The target is a LysR family transcriptional regulator from Aggregatibacter.

Target sequence: MSRMKNRFETLKIFCSLAETLQFKETANRLAVSPPVVTRTIAELEDYLGEPLFQRNTRQVRLTDFGEQFLPEAQALLAANAYLFLENNAKKMT

Starting antibody Fv, numbered sequentially along each chain: VH: QVQLVQSGAEVKKPGASVKVSCKASGYTDTIYQMHWVRQAPGQRLEWMGWIVPSSGNTKYSQKFQGRVTITRDTSASTAYMELSSLRSEDTAVYYCAGAVLSSPFLLVIVYWGQGTLVTVSS VL: DIQMTQSPSTLSASVGDRVTITCRASQSIDSFLAWYQQKPGKAPKLLIYDASRLQSGVPSRFSGSGSGTEFTLTISSLQPDDFATYYCQQNFGTPWTFGQGTKVEIK

Predicted complex (target, then binder):
């Protein structure tokens, strides 16, 4: 079953991995385990139907699709931070 | 303007196969996934699977795994759905449907073909 | 699989009425919910995506709300063009599933 549970957390992990290009470093920065990073990226790729990263024996790199997707992911993170604050205010009323 | 035009109606006998085509025109680069969805008479819409036009990657509903094959011809901007071992229960209108990446981030079916009636009768 | 259940199955209403249709998911789907309109012999047409966002070209009398497992589609003042069948659809996980439909009929 292909699904994307938490768009905000998934985007954080994607954007961090796109920056570090290292699964271990990303996991450390976000205080999650490396399997969480791997699984989250695999689920996002399965949802989109396209790989976002290429992994050879020594390197992790963005694919062409990953490069195209990155600016949109960053914009969504910024927008979700704003929406999160607005939604919390509405809940308090 | 994205338009999806499907092949014409088909009448088939049980056990046969059917292959429906879906030709896309207009700003087709906006379609991230081409989906196939069917609707039996008086019934709800039922998702069958999708194909990524650029790569040919597919995902199938487990209900149809082993009977459905989705393909595409990128030079003709055309997707195909083939359903084998047809049964009377497969009588339905079959739609191709184009999903776009919408704001906020998610894939949403926006474009629909006109539908292709496939009738399976003994 | 995520089951989508709509209510009511059929709704009789007059032009000018406020119409509310509900959709319930068997598990949380966040806001991964779309609403479609379908008229006899025609393909579905997208109205609402991401639970509450209005698709381009759709009249503002249509609105959507909800998150998690409970969702609503509202038509604030029913027009003659709005007599149709309405479907909710989750795009949270495969297989993508649709509700059974709500037919809005003239009273």
């Amino acid at each position: 079953m292909s699904r994307m549970k938490n768009r905000f957390e998934t985007l954080k992990i994607f954007c961090s991995l796109a920056e570090t290009l290292q699964f271990k470093e990303t996991a450390n920065r976000l205080a999650v385990s490396p399997p969480v990073v791997t699984r989250t990226i695999a689920e996002l790729e399965d949802y989109l139907g396209e790989p976002l990263f290429q992994r050879n024996t020594r390197q992790v790199r963005l694919t062409d699709f990953g490069e195209q997707f990155l600016p949109e992911a960053q914009a969504l993170l910024a927008a979700n931070a704003y929406l999160f604050l607005e939604n919390n205010a509405k809940k308090m009323t | 303007q994205v338009q999806l035009v499907q092949s014409g109606a088909e009448v088939k006998k049980p056990g046969a196969s059917v292959k429906v085509s879906c030709k896309a025109s207009g700003y087709t680069d906006t379609i991230y996934q081409m989906h196939w969805v069917r609707q039996a008479p008086g019934q709800r819409l039922e998702w069958m699977g999708w194909i990524v036009p650029s790569s040919g990657n597919t995902k199938y509903s487990q209900k149809f795994q082993g009977r459905v094959t989705i393909t595409r011809d990128t030079s003709a901007s055309t997707a195909y759905m083939e359903l084998s071992s047809l049964r009377s229960e497969d009588t339905a209108v079959y739609y191709c449907a184009g999903a776009v990446l919408s704001s906020p981030f998610l894939l949403v079916i926006v474009y629909w073909g006109q539908g292709t009636l496939v009738t399976v009768s003994s | 699989d995520i089951q989508m259940t709509q209510s009511p199955s059929t709704l009789s209403a007059s032009v000018g009425d406020r119409v509310t249709i509900t959709c319930r998911a068997s598990q949380s789907i966040d806001s991964f919910l779309a609403w479609y309109q379908q008229k006899p012999g025609k393909a579905p047409k997208l109205l609402i995506y991401d639970a509450s966002r209005l698709q381009s070209g759709v009249p503002s009398r249509f609105s959507g709300s909800g998150s998690g497992t409970e969702f609503t589609l509202t038509i604030s003042s029913l027009q003659p063009d709005d007599f149709a069948t309405y479907y909710c659809q989750q795009n949270f996980g495969t297989p993508w599933t649709f509700g059974q439909g709500t037919k809005v009929e003239i009273k």

All structures and binding effects described here are computational predictions, not experimental measurements.

## VH F105→L and VL D50→E

VH F105, in CDR-H3, lay against target M4, L44, Y47, F69 and L76, while VL D50, in CDR-L2, formed a salt bridge with target R7. With both mutated, predicted affinity was essentially unchanged, and the starting Fv remained the working design. Leucine occupied an overlapping patch and glutamate kept the bridge, although VH L101 and VL S31 lost contacts. Preserving hydrophobicity and charge probably sufficed.

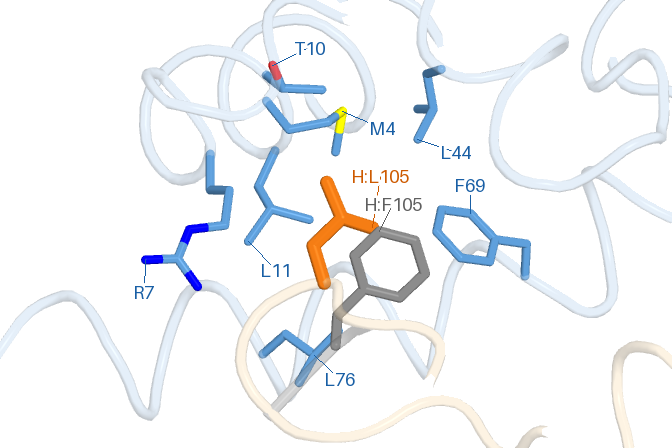
VH F105→L near target M4, R7, L44 and F69, with the old side chain gray, the new one orange and target residues blue. Dashes in these pictures mark polar contacts in a single prediction; the text follows the consensus of the predictions, so the two can differ.

## VH N57→S

VH N57, in CDR-H2, hydrogen-bonded to the backbone of target G49. The mutant was predicted to bind about equally well and was not kept. Serine only grazed G49, suggesting that the bond was dispensable.

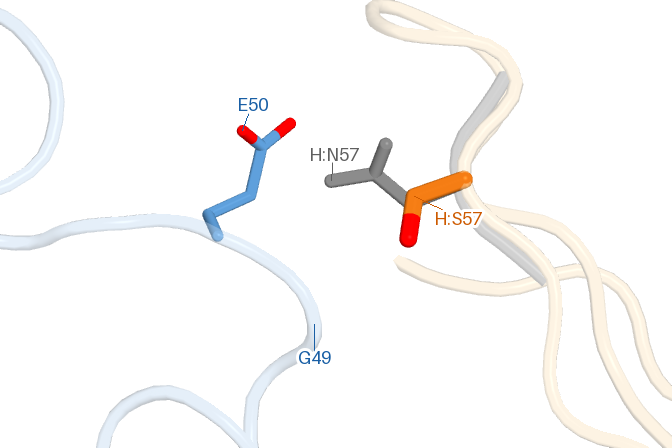
VH N57→S beside target G49 and E50.

## VH Q33→L and VL F92→D

VH Q33, in CDR-H1, hydrogen-bonded to the backbone of target Y47 and L48; VL F92, in CDR-L3, rested on target R3. Predicted affinity fell sharply. The mutant could not be placed reliably on the target. Leucine cannot make those hydrogen bonds and aspartate lacks an aromatic face, so either loss could have been responsible.

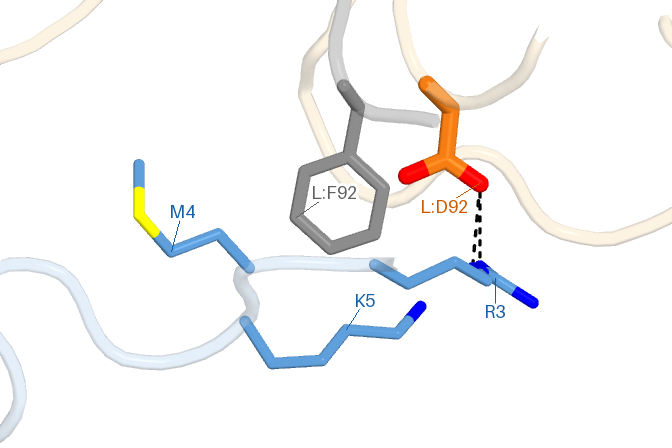
VL F92→D near target R3, M4 and K5.

## VH L107→R

VH L107, in CDR-H3, packed against target Y47 and L48, with a backbone hydrogen bond to Y47. The mutant was predicted to bind far worse. No dependable binding geometry emerged, plausibly because a long, charged side chain could not settle against these hydrophobic residues.

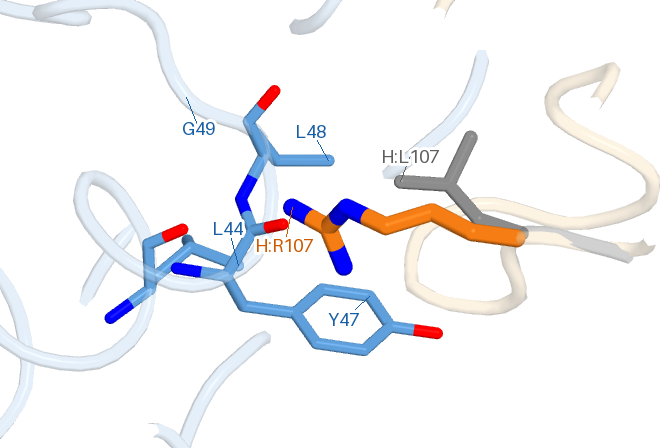
VH L107→R, superimposed on the working design's pose, near target L44, Y47, L48 and G49.

## VL D50→G

VL D50 supplied the counter-charge to target R7. The modelled interface deteriorated on mutation. Glycine made no lasting contact, and VL S31 and VH F105 also lost their hydrogen bonds to R7. Since glutamate had been tolerated, an acid here probably held the arginine in position for several partners.

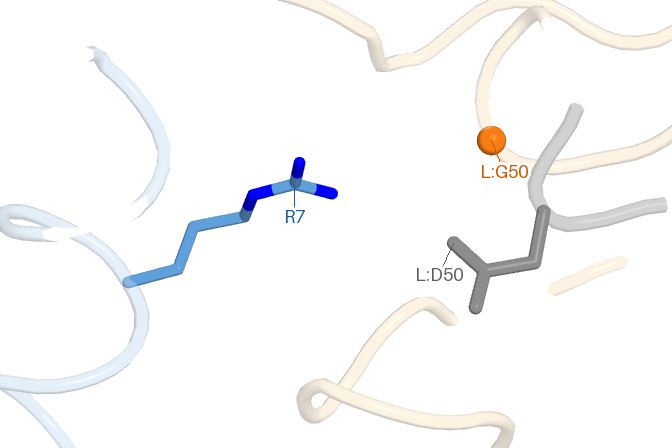
VL D50→G opposite target R7.

## VL G93→E

VL G93, in CDR-L3, only brushed target R3. Predicted affinity increased, and this mutant became the working design. Glutamate lay along R3 and formed a salt bridge with it, the likely source of the gain. Elsewhere, VH Y32 reached target L48, while VH L101 and F105 each gave up some packing.

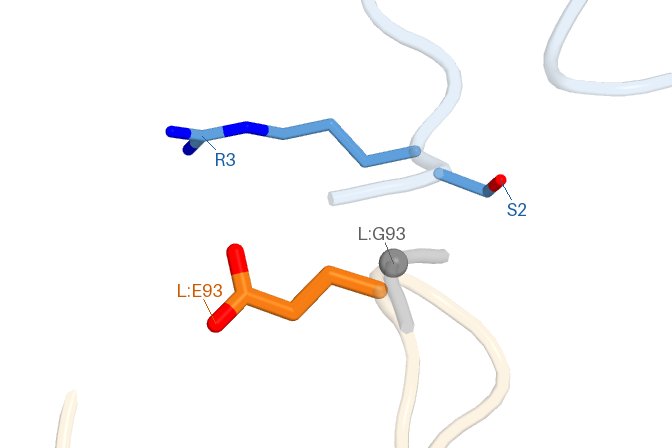
VL G93→E beside target S2 and R3.

## VH S55→Y

VH S55, in CDR-H2, hydrogen-bonded to target E50 through both backbone and side chain. Predicted affinity held about level, and serine was retained. Tyrosine lay against target E50 and P51, perhaps compensating for the lost bonds and for several contacts that disappeared elsewhere.

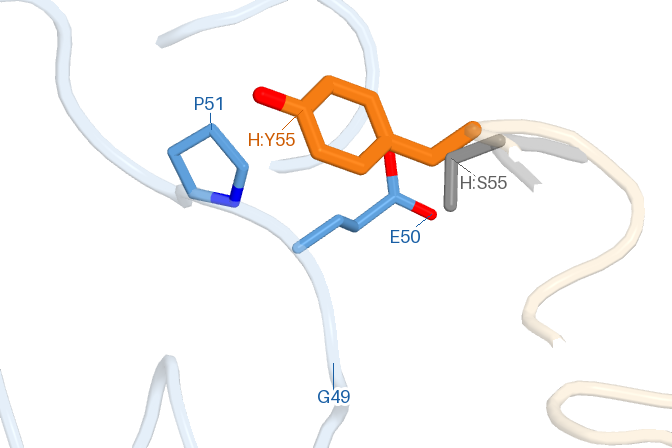
VH S55→Y beside target G49, E50 and P51.

## VH S55→D and VL F32→D

VH S55 bonded to target E50, and VL F32, in CDR-L1, packed against target M4 and R7. The double mutant was predicted to bind worse. VL D32 gained a salt bridge to R7, but VH D55 sat close to the similarly charged E50. Repulsion, lost aromatic packing or both may have outweighed the new bridge.

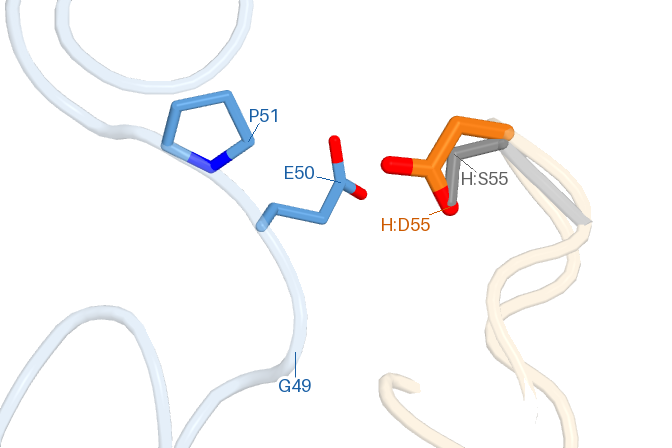
VH S55→D beside target G49, E50 and P51.

## VH P104→R

VH P104, in CDR-H3, lay against target N80. The modelled interface improved, and the mutation joined VL G93→E in the working design. The backbone of R104 hydrogen-bonded to target R7, and neighbouring VH F105 traded target L44 for T10. Because the new positive charge sat near R7, the gain more plausibly came from relieving proline's backbone constraint than from electrostatics.

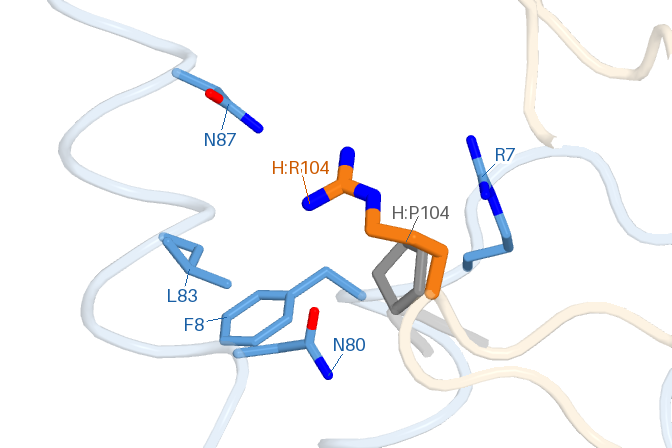
VH P104→R near target R7, F8, N80, L83 and N87.

## VH S103→N

VH S103, in CDR-H3, made a backbone hydrogen bond to target N80. Predicted affinity scarcely moved, so the working design stood. Asparagine made only glancing contact with target L76 and N80, implying that the bond had contributed little.

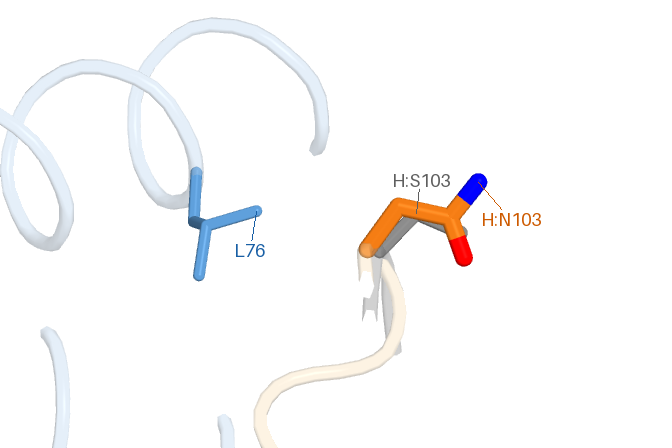
VH S103→N near target L76.

## VL R53→Y

VL R53, in CDR-L2, had no persistent contact with the target. The mutant was predicted to bind much as before and was set aside. Tyrosine did not engage the target either, so this position probably lay outside the effective interface.

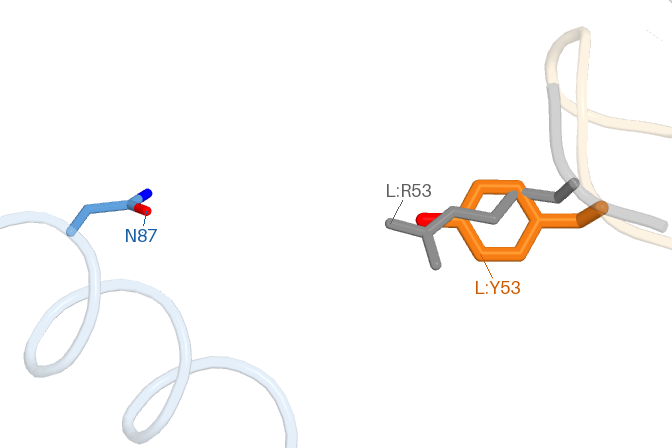
VL R53→Y with target N87.

## VH Q33→V

VH Q33 bonded to the backbone of target Y47 and L48, where a helix ends. Predicted affinity decreased steeply. As with the earlier mutant carrying leucine here, no reliable complex was obtained, but this time the mutation acted alone. Backbone groups at a helix end often need polar partners, a role that glutamine can fill and aliphatic side chains cannot, which probably explains the loss.

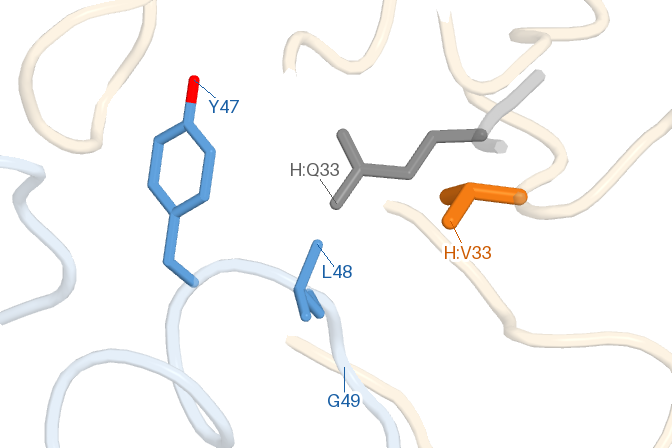
VH Q33→V beside target Y47, L48 and G49.

## VH N57→Y

VH N57 reached the backbone of target G49 with a hydrogen bond. Predicted affinity fell. Tyrosine spread across target G49, E50 and P51, and VH S55 lost its side-chain bond to E50. Earlier mutants had given up each bond without evident cost, so the contacts do not fully explain the decline; the ring may have crowded the loop where serine had fitted.

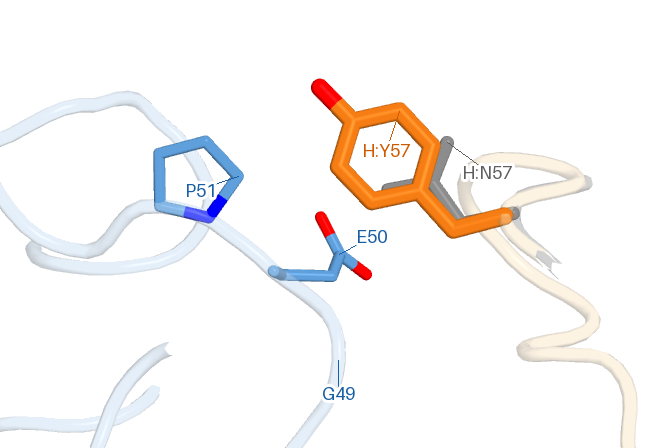
VH N57→Y beside target G49, E50 and P51.

## VH F105→Y

In the working design, VH F105 nestled among target M4, R7, T10, L11, F69 and L76. The modelled interface deteriorated severely. Tyrosine retained only R7, L11 and L76, and a new salt bridge between VH K59 and target D46 did not compensate. This largely nonpolar pocket, which had accepted leucine, probably had no place for a hydroxyl.

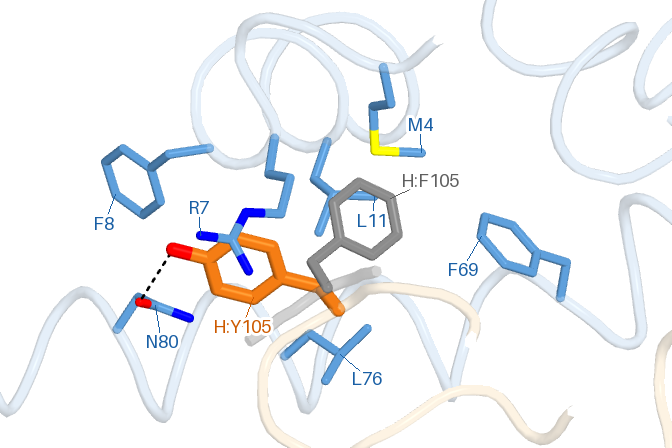
VH F105→Y among target M4, R7, L11, F69 and L76.

## VH V52→T and VH S54→Y

In CDR-H2, VH V52 packed against target G49 and E50, and VH S54 hydrogen-bonded to E50. Predicted affinity rose, and both mutations were carried forward. Threonine preserved valine's packing and added a bond to E50, while tyrosine lay against E50 and target F65 and bonded to the F65 backbone. Threonine may have taken over serine's polar role as tyrosine extended the interface, but neither mutation was tested alone.

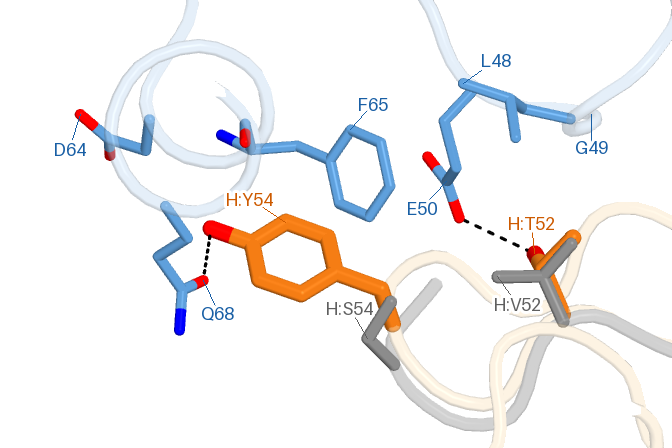
VH V52→T and S54→Y near target G49, E50, D64, F65 and Q68.

## What the predictions favor

The best design combined VL G93→E with VH P104→R, V52→T and S54→Y. It was predicted to bind far better than the starting Fv, with a confidently modelled interface.

Final sequence: VH: QVQLVQSGAEVKKPGASVKVSCKASGYTDTIYQMHWVRQAPGQRLEWMGWITPYSGNTKYSQKFQGRVTITRDTSASTAYMELSSLRSEDTAVYYCAGAVLSSRFLLVIVYWGQGTLVTVSS VL: DIQMTQSPSTLSASVGDRVTITCRASQSIDSFLAWYQQKPGKAPKLLIYDASRLQSGVPSRFSGSGSGTEFTLTISSLQPDDFATYYCQQNFETPWTFGQGTKVEIK

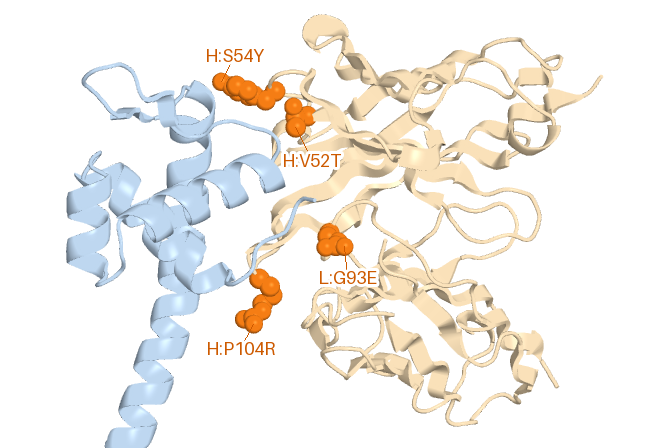
The final complex, with the target pale blue, the binder pale orange and side chains that differ from the start as orange spheres.

The predictions favor an interface built on three VH positions: a nonpolar residue at 105 for the pocket around target L11, F69 and L76, a hydrophobic one at 107 against Y47, and glutamine at 33 for the backbone of Y47 and L48. Around this core, they favor acids at VL 50 and 93 to pair with target R7 and R3. Neutral hydrogen-bond donors in CDR-H2 suit target E50, with VH T52 and Y54 favored as a pair, and arginine is preferred to proline at VH 104, possibly for backbone reasons.

They argue against a hydroxyl on the VH 105 ring, arginine at VH 107, an aliphatic residue at VH 33, a bulky ring at VH 57 and removal of the VL 50 acid. Less certainly, since these mutations came in pairs, they discourage an acid beside target E50 and trading the aromatics at VL 32 and 92 for aspartate.